# A small binder on the helical face of an anti-sigma factor antagonist

The target is an anti-sigma factor antagonist from an unclassified *Actinomadura*, and the chain shown may be one domain of it. Proteins of this class bind anti-sigma factors and so help control which sigma factors are free to direct transcription.

Target sequence: MTAMSESAGTGPTLSTVVGAAGPWTTVELTGELDLATAPALLDEVAGLIAREAPPRIALEVSRVSFCDSSGINVFIRLWKRAAACGGELVLLRPPARLADLVSRAGLDEHLRVCEALPEVPGATPEPA

The site centers on the target helix that carries S69, S70, I72, N73, I76 and R77. A second helix contributes L101 and A105, and nearby loops supply L35 and D68. It is a mixed surface: greasy patches at I72, I76, L101 and L35 lie among small polar and charged groups.

The binder is a 63-residue minibinder with four strands and a helix.

Starting design: MKIIDYGKYRIFISFAKYGKLIILYLDLKDGDPELVVVDFDPDADYESIAEAAIEAIEKRLNQ

In the starting model, strand 2 lies along S69 and A105, with S14 hydrogen-bonding to S69. Strand 3 places I22 and L24 over L35, S69, S70, I72 and N73. Strand 4 runs past I76 and R77 through P33, and past S70 and N73 through L35. All structures and binding effects here are computed, not measured, and any of them could be wrong. Each round starts from the best design so far, called the reference.

## Strand 4 and the loop before it

Round 1 makes D30T/L35Q, one substitution in the loop before strand 4 and one on the strand itself. The pair is computed to be favorable and becomes the reference. D30 has no lasting contact with the target, whereas T30 forms a backbone hydrogen bond to K80. The binder's L35 rests on S70 and N73; Q35 makes only marginal contact there, and with S69 and the target's own L35. A polar side chain may simply suit these polar neighbors better, though the two substitutions are not separated.

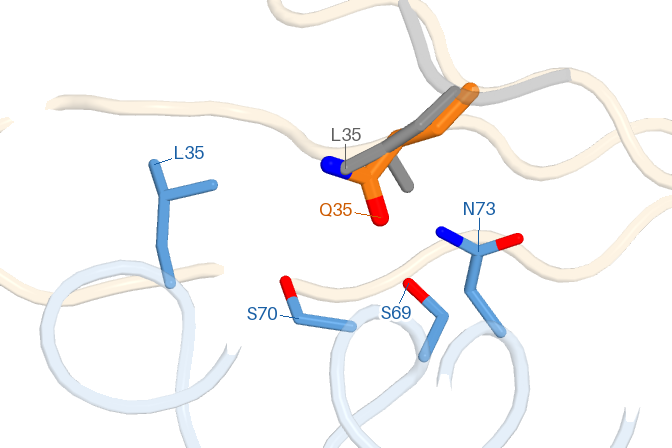
Close-up of L35Q, with the old side chain in gray, the new one in orange and target residues L35, S69, S70 and N73 in blue. Only one of the repeated predictions is pictured each time, with dashes for its possible hydrogen bonds; a bond that most other predictions lack is treated as absent in the text.

Round 2 makes G31M, at the start of strand 4. Predicted affinity is higher, and M31 is carried forward. G31 offers only a backbone hydrogen bond to K80. M31 keeps that bond and adds a side chain that reaches W79 and H110. Because this substitution is made alone, the gain belongs to it. The likely reason is that a long, nonpolar side chain covers target surface that glycine leaves bare.

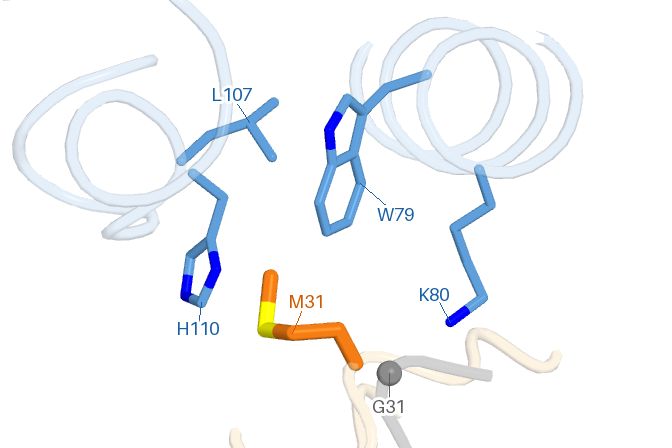
Close-up of G31M, with target residues W79, K80, L107 and H110.

## The middle of strands 3 and 4

Round 3 makes L26A/Q35P, on strands 3 and 4. Computed binding goes down, and the reference stays. L26 sits against I76, and A26 no longer reaches the target. P35 keeps marginal contact with N73 and R77 but leaves L35, S69 and S70. M31 also loses its backbone bond to K80, while M1, I3 and F12 pick up contacts elsewhere. Alanine is much smaller than leucine, so the uncovered I76 is a plausible cost, but the proline may contribute too.

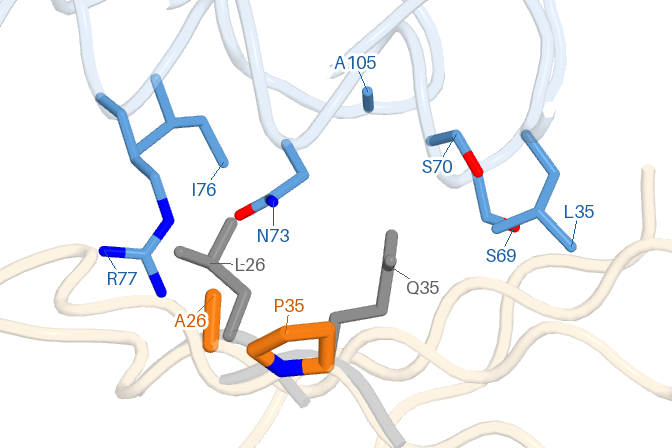
Close-up of Q35P and L26A, with target residues including L35, N73, I76 and R77.

Round 4 makes L24Y/L26A/M31I, two substitutions on strand 3 and one at the start of strand 4. The group is predicted to diminish binding severely, so it is dropped. In the reference, L24 covers S69, I72 and N73, L26 covers I76, and M31 reaches W79 and H110. The model of the variant is too uncertain to show what replaces these contacts. All three positions belong to the nonpolar part of the interface, which may be sensitive to changes of size and shape, but no single substitution can be blamed.

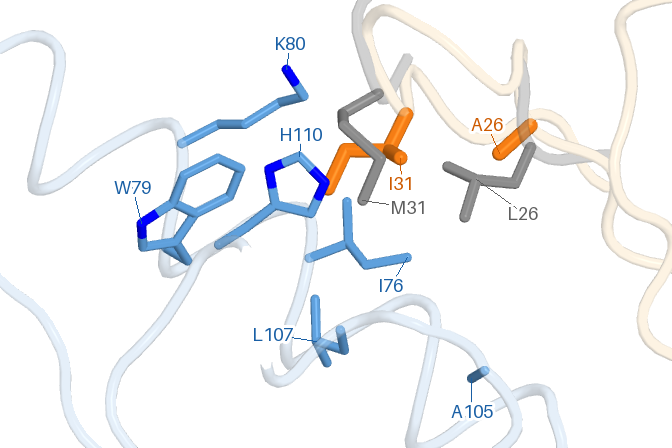
Close-up of M31I and L26A, with target residues including I76, W79, K80, L107 and H110.

Round 5 makes K20R, on strand 3. Predicted affinity is essentially unchanged, and K20 stays. Lysine and arginine both lie against the target's L35. They are both long and positively charged, which probably explains why the swap matters so little.

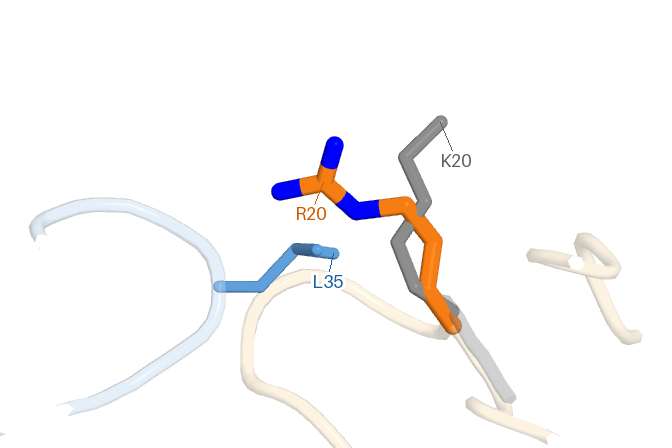
Close-up of K20R, with target residue L35.

## R10, D32 and the polar contacts around them

Round 6 makes R10L/D32E/V37F, on strand 2 and at two places on strand 4. The combination is computed to be unfavorable and is not kept. R10 touches A105 and its side chain hydrogen-bonds to the A105 backbone; L10 keeps the touch but cannot form the bond. E32 preserves the salt bridge that D32 makes with K80, and F37 stays against L35 as V37 does. K20 loses its contact with L35. The missing polar contact at position 10 is a reasonable suspect, not a proven cause.

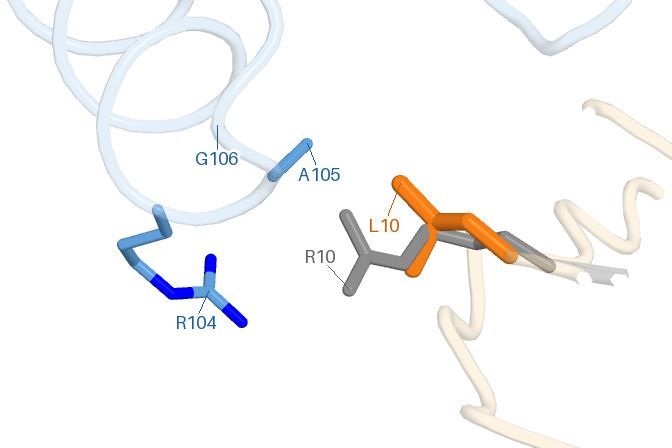
Close-up of R10L, with target residues R104, A105 and G106.

Round 7 makes R10Q/D32G/Q35V, at the same two strands. Computed binding goes down by a large margin, and the reference is retained. Q10 still touches A105 and still hydrogen-bonds to its backbone, so the visible contacts at position 10 survive. At position 32, glycine has no charge with which to pair K80, and only a marginal contact is left. V35 settles against N73 in place of the looser contacts of Q35. Loss of the salt bridge is the clearest candidate for the drop, although the valine cannot be excluded.

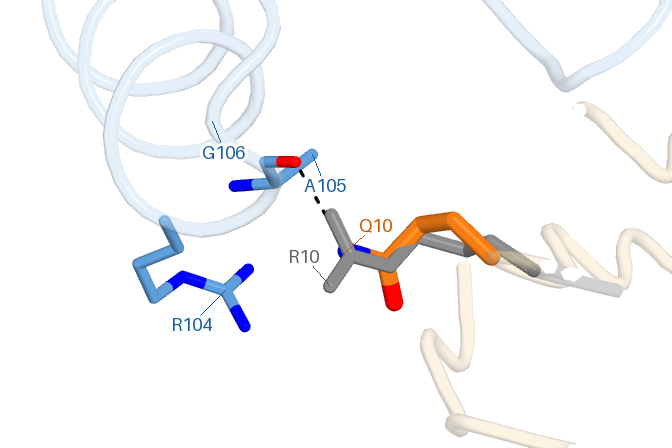
Close-up of R10Q, with target residues R104, A105 and G106.

Round 8 makes K20R/Q35G/D39P, on strands 3 and 4. The trio is predicted to weaken binding, and none of it is adopted. R20 holds the same contact with L35 as K20, and K20R alone makes no difference in round 5. Suspicion therefore falls on the other two. G35 has no side chain to offer L35, S69, S70 or N73, while position 39 does not touch the target before or after. The loss of even loose polar contact may matter, but D39P is not ruled out.

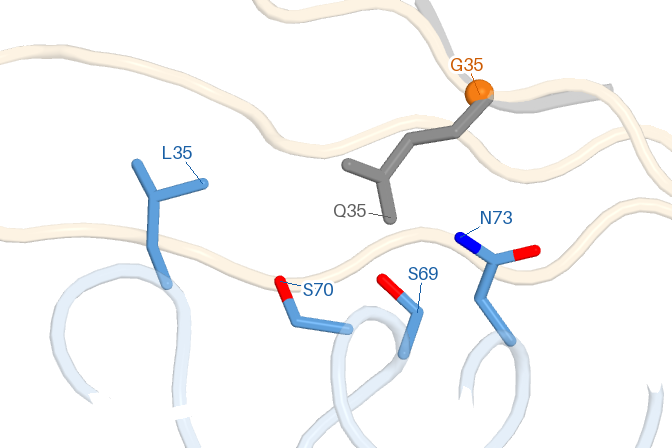
Close-up of Q35G, with target residues L35, S69, S70 and N73.

## Position 12 and the helix

Round 9 makes F12L/A52I/E55R, one substitution on strand 2 and two on the helix. Predicted affinity is higher, and all three enter the reference. F12 lies against I72 and A105, while L12 keeps only I72. I22 gains a backbone hydrogen bond to S69, and K20 lets go of L35. Positions 52 and 55 do not meet the target in either version. Leucine preserves the nonpolar character at position 12, but these modest contact changes do not really explain the gain, and its source among the three remains open.

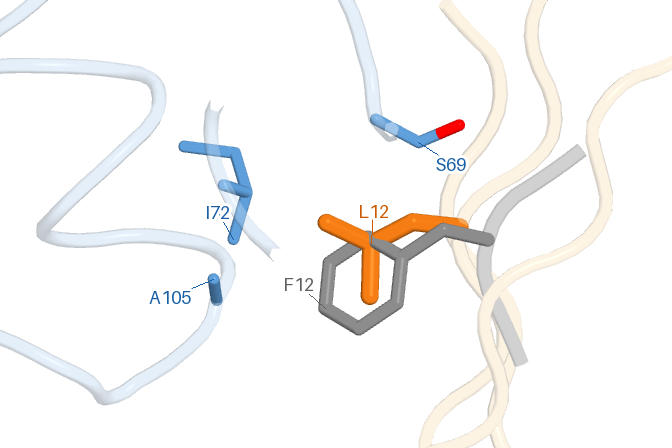
Close-up of F12L, with target residues S69, I72 and A105.

Round 10 makes I3E/M31Y/D32Y, on strand 1 and at the start of strand 4. The group is computed to be unfavorable, and the reference stands. Several contacts look good on their own: E3 forms a salt bridge with R104, and Y31 covers I76, W79, L107 and H110 while its side chain hydrogen-bonds to the backbones of A105 and L107. Against this, M31's backbone bond to K80 disappears, and Y32 only grazes K80 where D32 forms a salt bridge. An uncharged tyrosine cannot replace that charge pair, which may outweigh the gains.

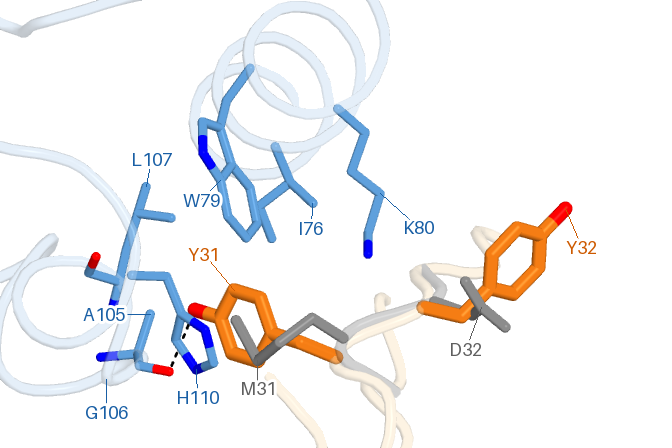
Close-up of M31Y and D32Y, with target residues including I76, W79, K80, L107 and H110.

Round 11 makes Y46D/E51Q/R60E, one substitution in a loop and two on the helix. Computed binding barely moves, and the reference is kept. None of these residues contacts the target before or after, so their changes of charge and size have little direct way to affect the interface.

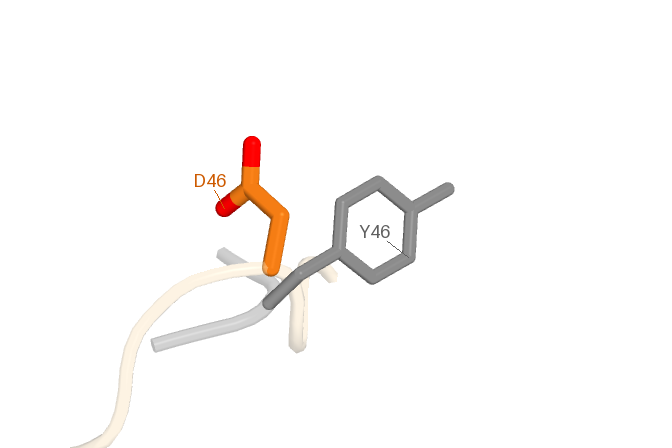
Close-up of Y46D, with no target residue near enough to be drawn.

## P33, and positions away from the site

Round 12 makes P33A, on strand 4. The outcome is predicted to be level with the reference, which is not replaced. P33 lies against I76 and R77 and forms a backbone hydrogen bond to R77; A33 keeps only I76. T30 also loses its backbone bond to K80. In exchange, L12 meets A105, L28 meets G106 and M31 meets I76. These new contacts perhaps offset what the smaller residue gives up.

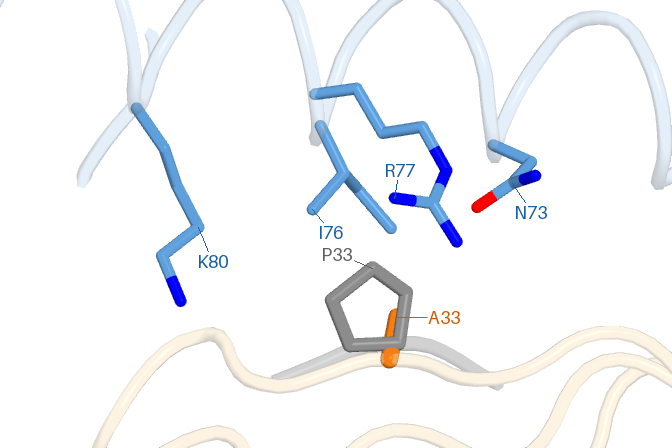
Close-up of P33A, with target residues N73, I76, R77 and K80.

Round 13 makes A50R, on the helix. It is predicted to diminish binding, and A50 remains. Neither residue contacts the target, so the contacts do not account for the loss. Arginine is far larger than alanine and charged, and may disturb the binder itself, but the model does not show this directly.

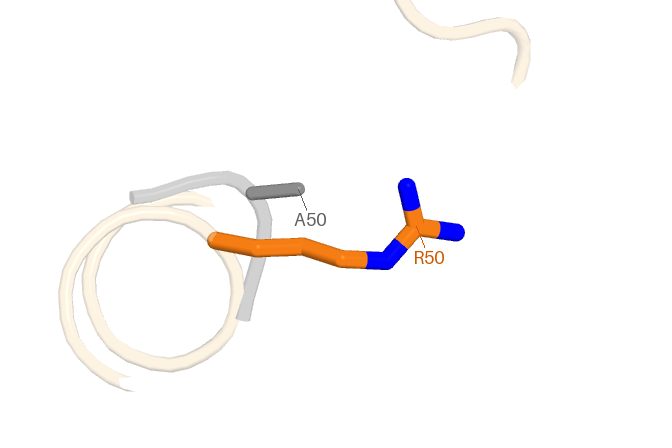
Close-up of A50R, with no target residue near enough to be drawn.

Round 14 makes G7K, in the loop after strand 1. Predicted affinity holds steady, and G7 stays. Both residues are clear of the target, and the added positive charge finds no partner there.

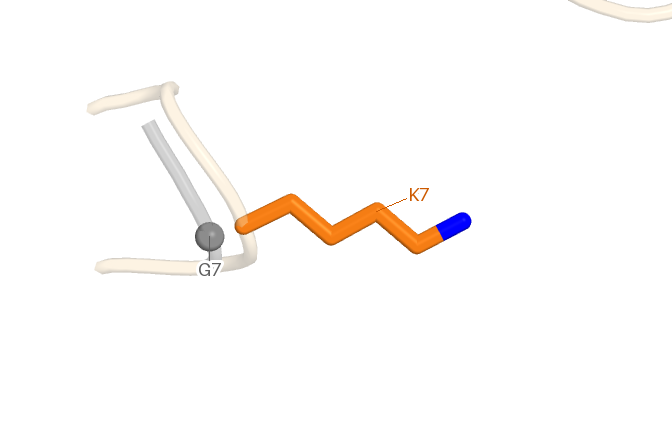
Close-up of G7K, with no target residue near enough to be drawn.

## The S69 corner and the nonpolar core

Round 15 makes S14T/I22K/P33I, on strands 2, 3 and 4. Computed binding falls steeply, and the reference is unchanged. T14 still touches D68 and hydrogen-bonds to S69, but loses the side-chain bond to the S69 backbone. K22 gains a salt bridge with D68 and a hydrogen bond to S70, yet gives up I22's backbone bond to S69. I33 adds N73 while losing P33's backbone bond to R77. One likely cost is placing a charged lysine against L35, where isoleucine offers a nonpolar match, but the three effects are not separated.

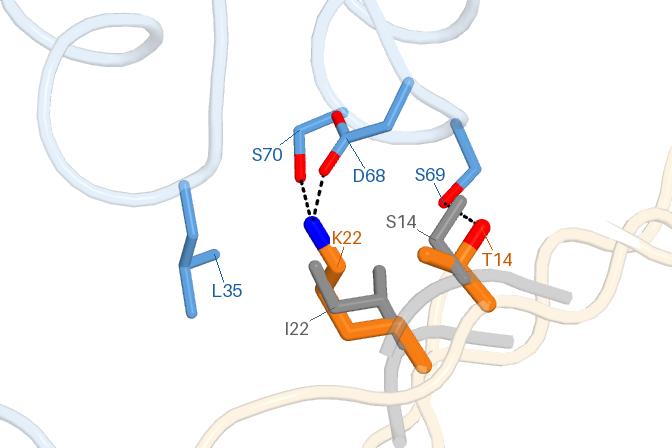
Close-up of I22K and S14T, with target residues L35, D68, S69 and S70.

Round 16 makes I3M/M31S/D32Y, on strand 1 and at the start of strand 4. The set is predicted to cut binding heavily and is rejected. M3 holds R104 and adds A105, so position 3 looks sound. S31 hydrogen-bonds to H110 but no longer covers W79 and L107, nor does it keep the backbone bond to K80. Y32 again leaves K80 without its salt bridge. Serine is probably too short and polar to do methionine's work, and the lost charge pair may add to the damage.

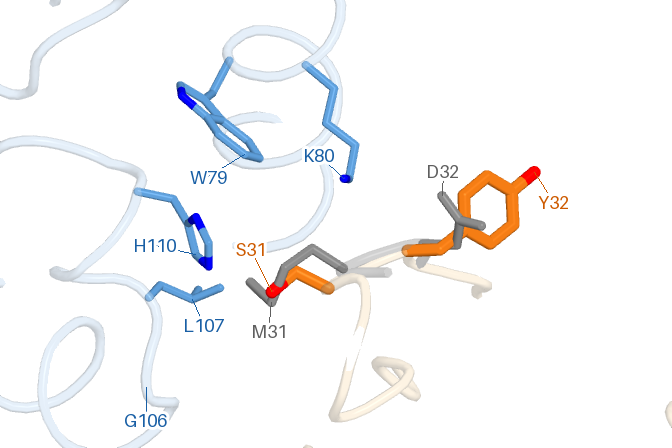
Close-up of M31S and D32Y, with target residues including W79, K80, L107 and H110.

Round 17 makes I3Q/L24I/M31Q, on strands 1, 3 and 4. Predicted affinity is much lower, and the reference carries on. Its I3 touches R104, L24 covers S69, I72 and N73, and M31 spans W79, L107 and H110. The variant's placement on the target is not reliable enough to say which of these contacts fails. Glutamine is polar, so it may be a poor stand-in for the nonpolar residues at 3 and 31.

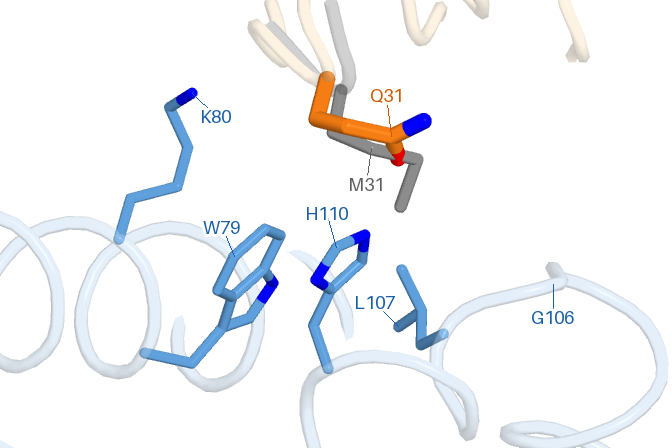
Close-up of M31Q, with target residues including W79, K80, L107 and H110.

## The outward-facing residues

Round 18 makes K17P/R60E, on strand 2 and the helix. The pair is computed to be neutral, and neither substitution is carried forward. Both positions are out of reach of the target in either form, which fits the lack of effect.

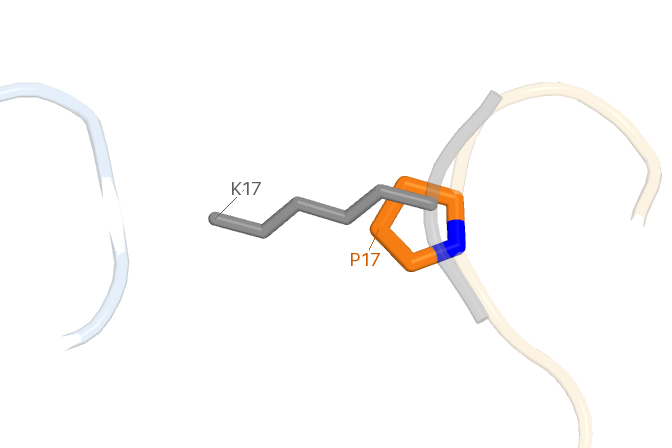
Close-up of K17P, with no target residue near enough to be drawn.

Round 19 makes Y25W/R60E, on strand 3 and the helix. Computed binding again stays about where it was, and the reference is not replaced. Neither position contacts the target. I22 does lose its backbone hydrogen bond to S69, apparently without a noticeable penalty.

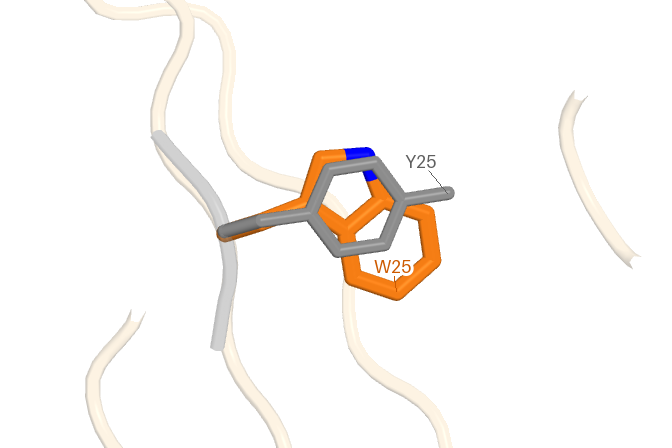
Close-up of Y25W, with no target residue near enough to be drawn.

The best design overall is therefore the one from round 9, carrying D30T, G31M, L35Q, F12L, A52I and E55R. It is predicted to bind far better than the starting design, and its modelled interface is a confident one.

Final design: MKIIDYGKYRILISFAKYGKLIILYLDLKTMDPEQVVVDFDPDADYESIAEIAIRAIEKRLNQ

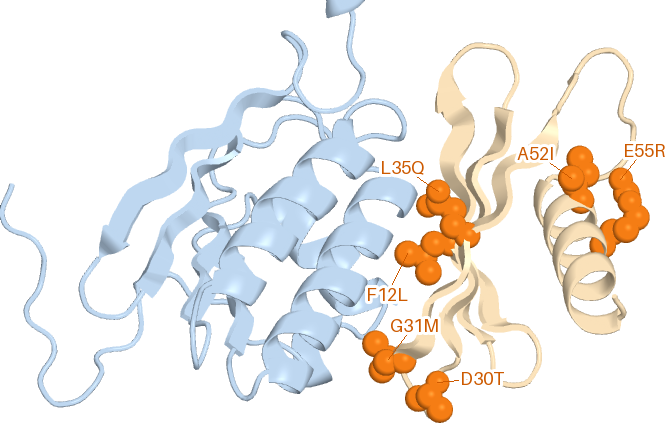
The whole final complex, with the target in pale blue, the binder in pale orange and the side chains that differ from the start shown as orange spheres.

## What this target wants from a binder

The clearest lesson is at position 31. The predictions favor a long, nonpolar side chain that covers W79, L107 and H110 while the backbone holds K80. Methionine in place of glycine helps on its own. Isoleucine, tyrosine, serine and glutamine all appear in losing groups, so methionine is the safest choice, though none of the four is tested alone.

Beside it, the predictions favor an acid at position 32 to pair with K80. Every group that removes this charge loses. Glutamate keeps the salt bridge, but its group loses as well, so aspartate is the better-supported choice.

On strand 3, the favored pattern is nonpolar: I22 against L35, L24 over I72 and its neighbors, and L26 on I76. Each replacement tried at these positions sits in a losing group, which supports the pattern without proving any single residue essential. L12 continues the nonpolar surface at I72, although its own share in round 9 is unknown.

Polar side chains have their place at the edges. S14 suits S69 and D68, and Q35 suits the polar patch around S69, S70 and N73; proline, valine and glycine at 35 all come in losing groups. R10 and I3 are less certain, because their replacements are always mixed with other changes.

Some positions are forgiving. K20 accepts arginine and P33 accepts alanine with little predicted change. G7K alone, and the groups altering positions 17, 25, 46, 51 and 60, are also neutral. Distance from the target is no guarantee of safety, however, as A50R shows. The predictions favor avoiding a bulky charge there, avoiding loss of the acid facing K80, and avoiding short or polar side chains where M31 covers the target.